The surface this binder covered was a stretch of beta strands with a helix along one edge, on a DUF1795 domain-containing protein from Pseudomonas. It mixed greasy leucines and methionines with polar and charged side chains. A structure prediction model supplied every structure and binding outcome here, and none was measured.

The target sequence: MARYLTQDLNVDLGDEMPEDTTLNMLQFRERQTTLVIARSALPEHQTLDEAYAFQLDLLHKRLAALTCTDPVTVFIGKDKPVEGREAVLQFTHANKPMYQLQLACQLPGQQRLLVLNYSKHSALSEADIGHWRAIKDSLHFA

The starting design, a 73-residue minibinder: MKVIADRRRRKIKVRIPKREYAPLVGALFTFLLVNDIEFFVEFDEDDDYHYLFFRFDKQDYFDQLLSFARMIE

In silico complex, binder last:
């Protein structure tokens, strides 16, 4: 039985389990930060490290003057069973800076990559980093 | 990623290879959100690509996304 829950909906989708291809776009207007959650296929025979390295290399080639920390390992989900990679990104477009905290992981039991982007136009404050940490610590996978 | 723009209709078509989708769609929508750009979008896909069909009610919004999309094309 497929159930779909959002902030404003609780829907029974019936017996067929859909592939979730949604993009989540969340604005924290008081904090002036955003959270974007994206999903994509994880290529066969590719590890999380290889997939994330490919994605960061792509961003380095496409985003002018991108700086990016070396990815670090994080553990997420209930009781921290899911391994992820986290990086801090910064770039500039049209003289406006963008600062991002990015987390990537493989969805448990799936050939799919999940990427969370926590972003702001100015340097992330201690409060912003605390909010990001709380988001990561709260993650539960179905 | 390939970008096709129709300036008169304020439409931008973006085609993204499936392997590149997460980072590029993440970047596009992050850009739209942090800049408070109002947009309409339709999603489509085939075996090899994801497609995004953007439309804007304001020329400034169209210009901003087009500039960013061309940078990451």
């Amino acid at each position: 039985m497929a159930r779909y829950l959002t902030q404003d909906l609780n829907v029974d989708l019936g017996d067929e389990m859909p592939e979730d291809t949604t993009l989540n776009m969340l604005q924290f207007r008081e904090r002036q930060t955003t959270l974007v959650i994206a999903r994509s296929a994880l290529p066969e025979h590719q590890t999380l490290d290889e997939a994330y390295a490919f994605q960061l290399d792509l961003l380095h080639k496409r985003l002018a003057a991108l700086t990016c920390t070396d990815p670090v390992t994080v553990f997420i989900g209930k009781d921290k069973p899911v391994e992820g990679r986290e990086a801090v990104l910064q770039f500039t477009h049209a003289n406006k800076p963008m600062y991002q905290l990015q987390l990537a992981c493989q969805l448990p039991g799936q050939q799919r990559l999940l990427v969370l982007n926590y972003s702001k136009h100015s340097a992330l404050s201690e409060a912003d980093i605390g909010h990001w940490r709380a988001i990561k610590d709260s993650l539960h996978f179905a | 990623m390939k970008v096709i723009a129709d300036r008169r209709r304020r439409k931008i078509k973006v085609r993204i290879p499936k392997r590149e989708y997460a980072p590029l769609v993440g970047a596009l929508f992050t850009f739209l959100l942090v800049n408070d750009i109002e947009f309409f979008v339709e999603f489509d896909e085939d075996d090899d690509y994801h497609y995004l069909f953007f439309r804007f009610d304001k020329q400034d919004y169209f210009d901003q996304l087009l500039s960013f999309a061309r940078m990451i094309e």

The binder's first helix ran from the target's helical residues F54 to R62 across to strand residues such as M25, T34 and M98. Its second helix rested against the target's L63, F91 and H93. A script chose the mutations, always applying them to the best design so far.

Round one paired P23A and F31W in the binder's first helix. The proline had rested on the target's Q55 and L59, the phenylalanine on H93. With both changes, predicted affinity rose, and both were kept. A23 retained its neighbors and added a backbone hydrogen bond to Q55, while W31 spread across the target's F91, H93, K96 and M98. The larger ring plausibly covered more surface, though either mutation could have been responsible.

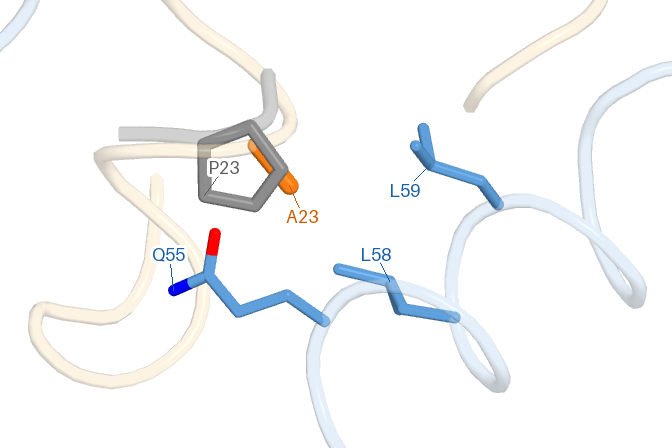
P23A beside the target's Q55, L58 and L59, with the old side chain gray, the new one orange and target residues blue. In every panel, a dashed line is a polar contact in that particular model; a bond that most other predictions lack is treated as absent in the text.

Round two combined E20D and F39Y. The binder's E20 had leaned on the target's F54 and L58 and formed a salt bridge with R62, while loop residue F39 touched the target's M25. I'd call the pair a heavy loser for predicted binding, and it was dropped. Both replacements only grazed the target. Aspartate may have been too short to reach R62, but the tyrosine could also have hurt.

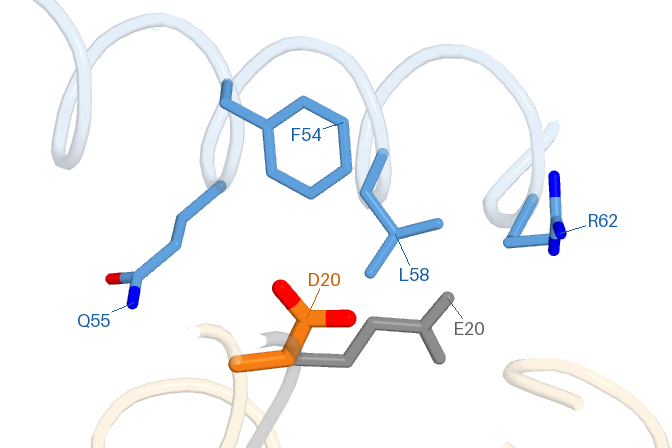
E20D with the target's F54, Q55, L58 and R62.

Round three brought L24T and E73I. The binder's L24 had sat against the target's L58, and its terminal E73 brushed R62. The modelled interface came out far worse, so neither stayed. I73 gained a backbone hydrogen bond to R62, but T24 lost L58, and hydrophobic contacts slipped elsewhere. Losing leucine's greasy contact was a plausible cause, though it was not tested alone.

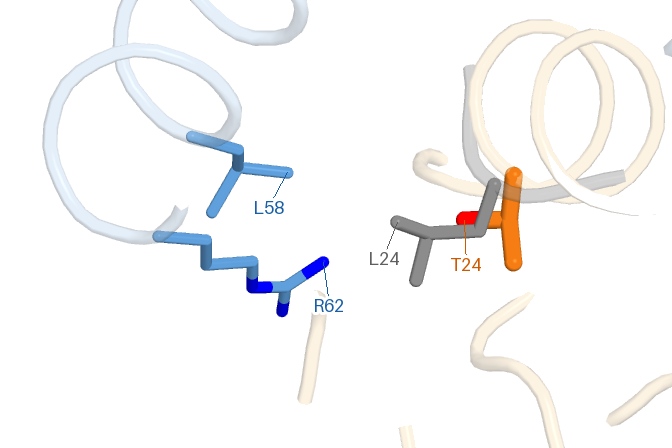
L24T with the target's L58 and R62.

Round four tried A22K, where the first helix's alanine had only skimmed the target's A38, S40, Q55 and V115. In the model, this left the binder worse at binding, and it was discarded. Lysine reached S40, Q55 and L113, but several other contacts disappeared. Its charge probably sat poorly in this partly hydrophobic spot.

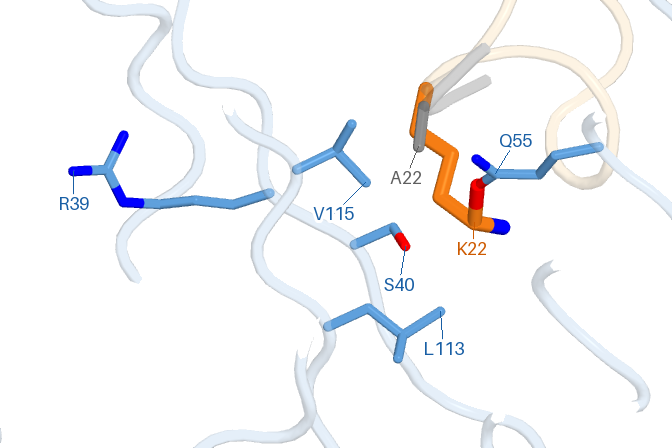
A22K among the target's R39, S40, Q55, L113 and V115.

Round five made D36E in a binder loop, where aspartate had hydrogen-bonded to the target's Q27 and paired with R29. This variant was expected to bind about as tightly as the best design so far, which stayed in place. Glutamate lost Q27 but kept the salt bridge, suggesting that either acid could serve.

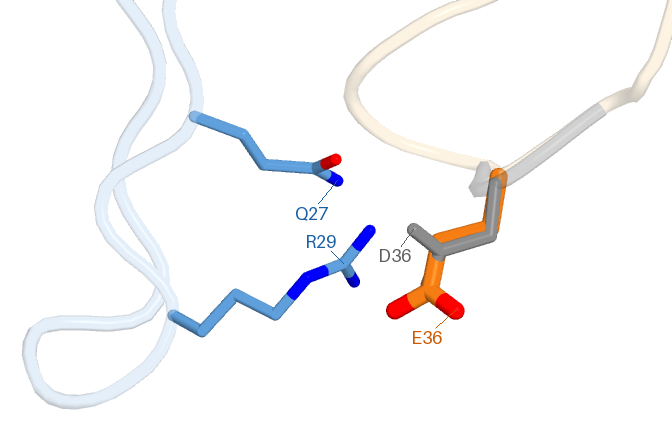
D36E beside the target's Q27 and R29.

Round six tested V25M, replacing a first-helix valine that lay against the target's L23. Predicted affinity fell, and valine stayed. Methionine touched the same leucine, so the contacts did not explain the loss.

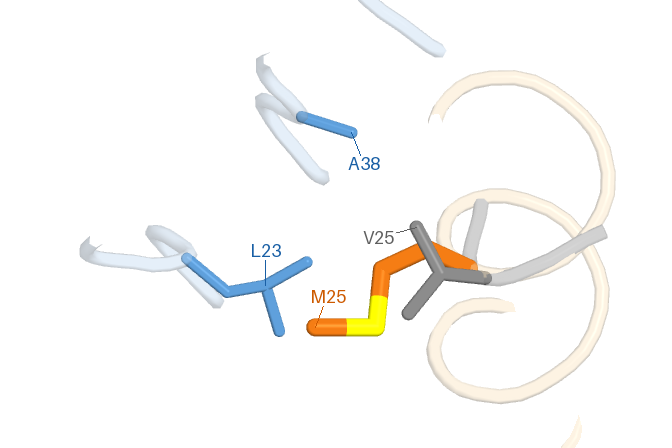
V25M with the target's L23 and A38.

Round seven turned to the second helix with F68M. The ring had nestled among the target's L63, F91 and H93. I'd count this a loser for modelled binding, and it was set aside. Methionine missed L63, and the binder's W31 lost F91. The ring may have helped hold this cluster together.

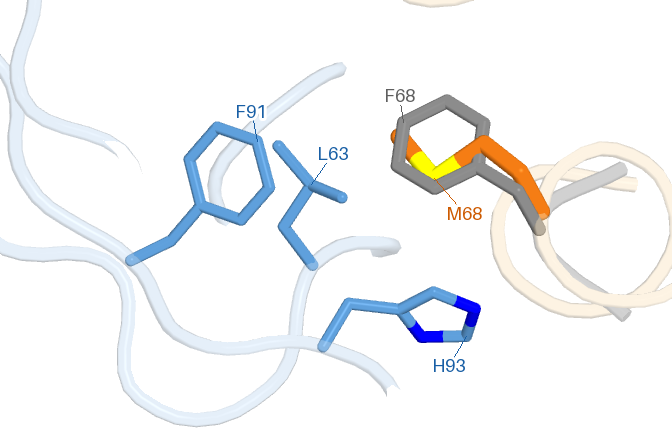
F68M with the target's L63, F91 and H93.

Round eight introduced E20R, reversing the charge of the binder glutamate that paired with the target's R62. The predicted interface was much poorer, and glutamate remained. Arginine touched F54 and L58 and found a salt bridge with the target's D57, but the R62 pairing vanished, along with several contacts elsewhere. A positive charge near R62 probably disturbed the helix's seating.

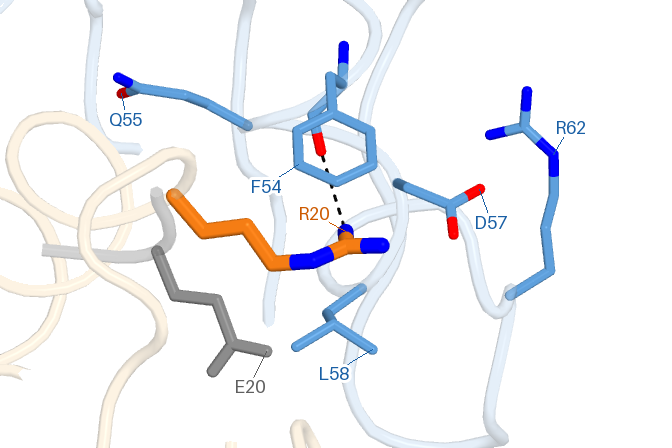
E20R with the target's F54, Q55, D57, L58 and R62.

Round nine tried L33W. This first-helix leucine had lain on the target's M25, Q27 and T34, with a backbone hydrogen bond to Q27. The model made the binder look weaker, so leucine stayed. Tryptophan preserved all those contacts, leaving no clear explanation.

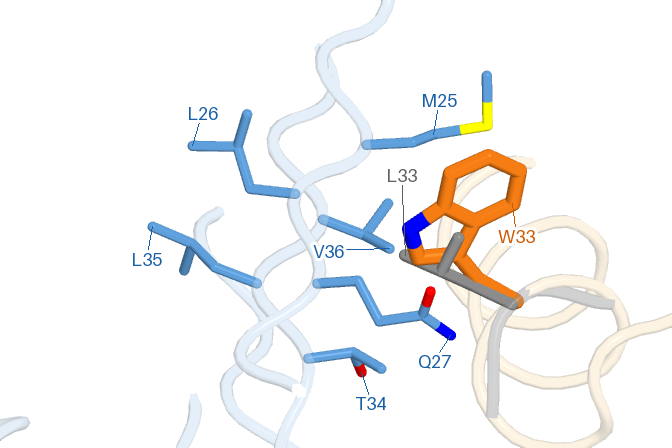
L33W near the target's M25, Q27, T34 and V36.

Round ten replaced the same leucine, with the same neighbors, through L33F. Taken alone, this variant was predicted to bind far less tightly and was rejected. The ring lost the target's T34, and the binder's F39 came off the target's M25. Since the larger tryptophan had cost less, shape probably mattered more than bulk.

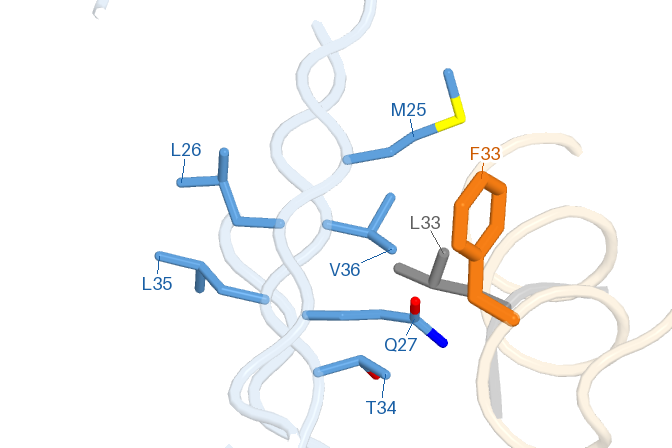
L33F near the target's M25, Q27, T34 and V36.

Round eleven tested A22S at the binder alanine that skimmed the target's A38, S40, Q55 and V115. Predicted affinity stayed about level, and alanine was retained. Serine touched A38 and hydrogen-bonded to S40 and Q55, perhaps only replacing bonds those groups could make with water.

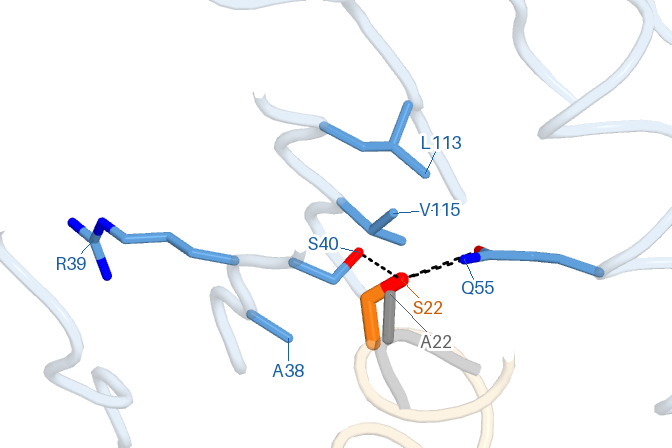
A22S among the target's A38, S40, Q55, L113 and V115.

Round twelve joined A23P with L33I. The binder's alanine had contacted the target's Q55 and L59, and its leucine M25, Q27 and T34. I'd call this a loser for computed binding, and neither was adopted. Proline added L58 but lost the backbone hydrogen bond to Q55, while isoleucine kept leucine's partners. The lost bond or isoleucine's poorer fit in helices could have been to blame.

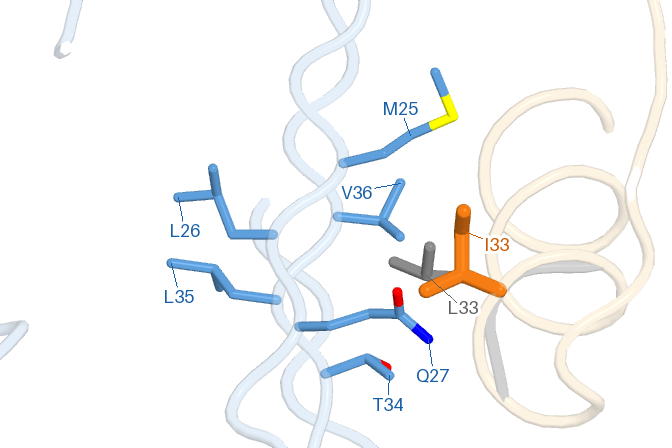
L33I near the target's M25, Q27, T34 and V36.

Round thirteen combined F68L and M71E in the second helix. Both old residues had touched the target's L63 and H93, and F68 also F91. The modelled interface was roughly as good as before, so the best design so far stood. L68 kept only H93, adding a backbone hydrogen bond. E71 retained methionine's partners and hydrogen-bonded to H93 and the backbone of the target's A64. These bonds may have offset the reduced packing.

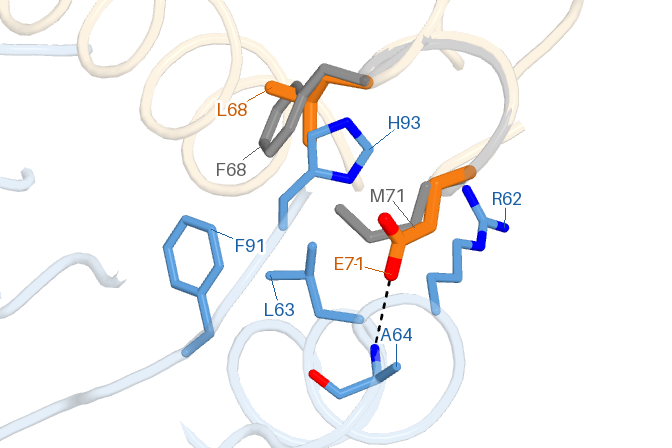
F68L and M71E with the target's R62, L63, A64, F91 and H93.

Round fourteen tried F68Q on the binder's ring among the target's L63, F91 and H93. In the model, binding appeared far worse, and the mutation was dropped. No reliable bound arrangement emerged, so contacts could not be read. Glutamine was probably too polar for this patch.

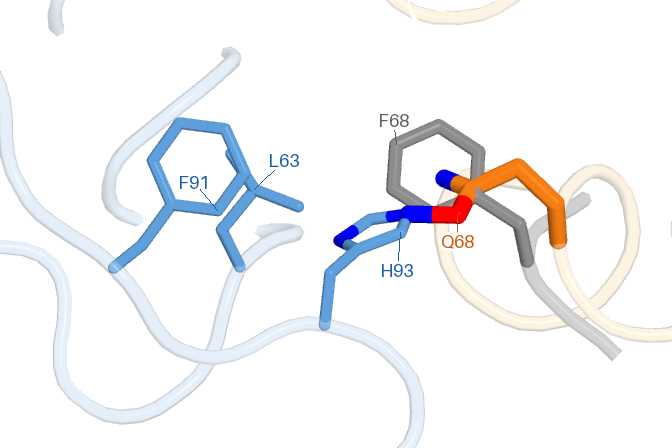
F68Q with the target's L63, F91 and H93.

Round fifteen paired L24Q with F68M, changing the binder's contacts with the target's L58 and with L63, F91 and H93. This variant was expected to bind much less tightly and was discarded. Again, the model could not place the binder with confidence. F68M alone had done less harm, which suggested that a polar residue at 24 added to the damage.

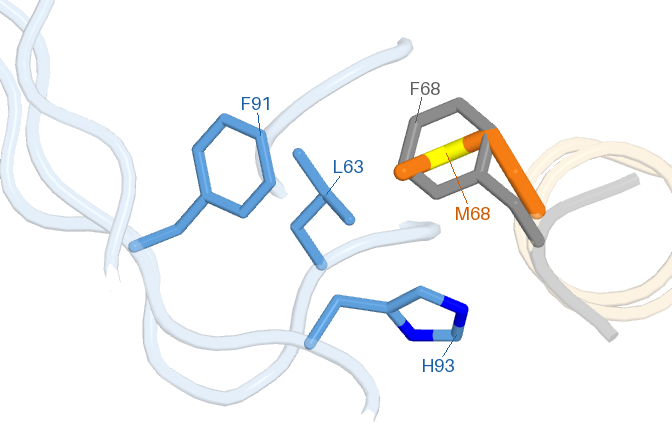
F68M with the target's L63, F91 and H93.

Round sixteen made A22L, at the binder alanine lightly touching the target's A38, S40, Q55 and V115. Predicted affinity increased, and the mutation was carried forward. Leucine settled against the target's A38, R39, S40, L113 and V115. It likely filled space that alanine and serine left open, without lysine's charge.

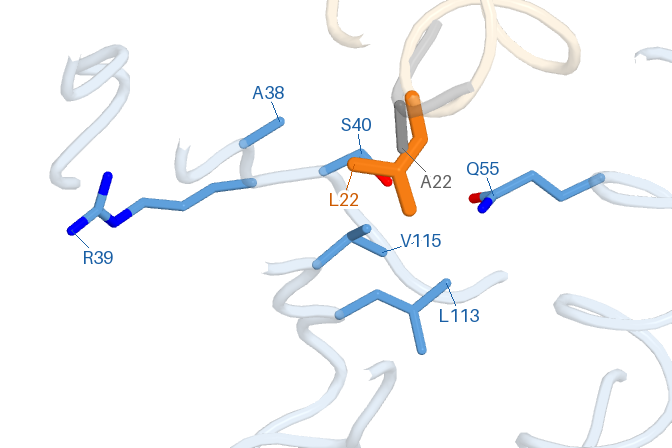
A22L among the target's A38, R39, S40, L113 and V115.

Round seventeen tested T30S, where the first helix's threonine had rested on the target's M98. I'd call it a winner for predicted binding, and it was kept. Serine held M98 and hydrogen-bonded to the target's Q100. The binder's F29 gained the target's V36 and its V34 gained K120, although its N35 and D36 each lost a hydrogen bond. Removing a methyl group may have let the helix settle more snugly.

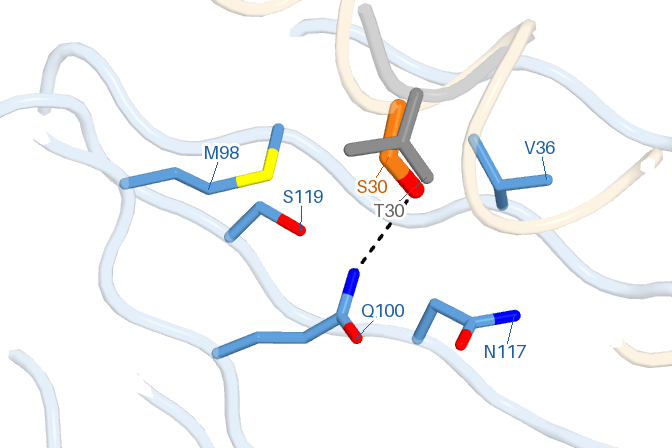
T30S with the target's V36, M98, Q100, N117 and S119.

Round eighteen tried R19S. The binder's arginine had leaned on the target's F54, with a backbone hydrogen bond to Q55. The computed interface was about equally good, and arginine stayed. Serine only brushed F54, so those contacts probably contributed little.

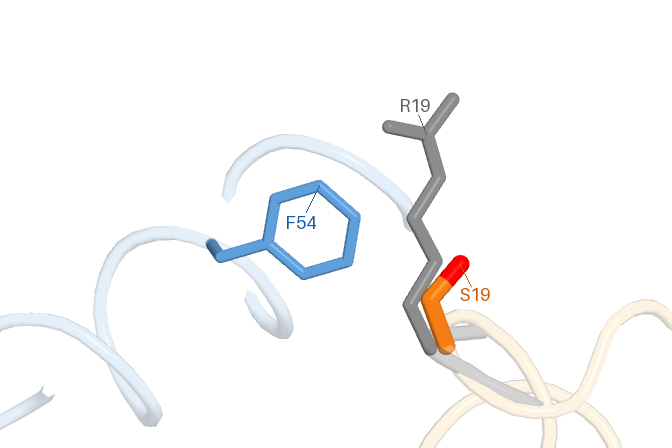
R19S beside the target's F54.

The best design overall came from round seventeen and carried A22L, P23A, T30S and F31W. It was predicted to bind far better than the start, with a confidently modelled interface.

The final sequence: MKVIADRRRRKIKVRIPKREYLALVGALFSWLLVNDIEFFVEFDEDDDYHYLFFRFDKQDYFDQLLSFARMIE

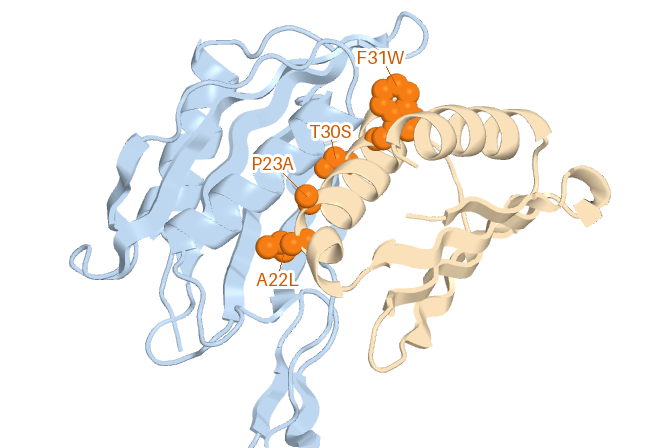
The whole final complex, with the target pale blue, the binder pale orange and side chains that differ from the start as orange spheres.

For this target, the predictions favored a first helix with well-fitted hydrophobic side chains: leucine at binder position 22 against the target's L113 and V115, leucine at 24 against L58, valine at 25 against L23, and leucine at 33 against M25 and T34. They also favored glutamate at 20 facing the target's R62 and a small serine at 30 near Q100. Alanine at 23 and tryptophan at 31 helped as a pair. On the second helix, phenylalanine at 68 suited the target's L63, F91 and H93, with leucine matching it only in a variant that also carried M71E.

The model tolerated serine at binder position 19 and either acid at 36. Its predictions argued against positive charges at 20 or 22, methionine at 25 or 68, aromatic rings at 33, and polar side chains at 68 and probably 24.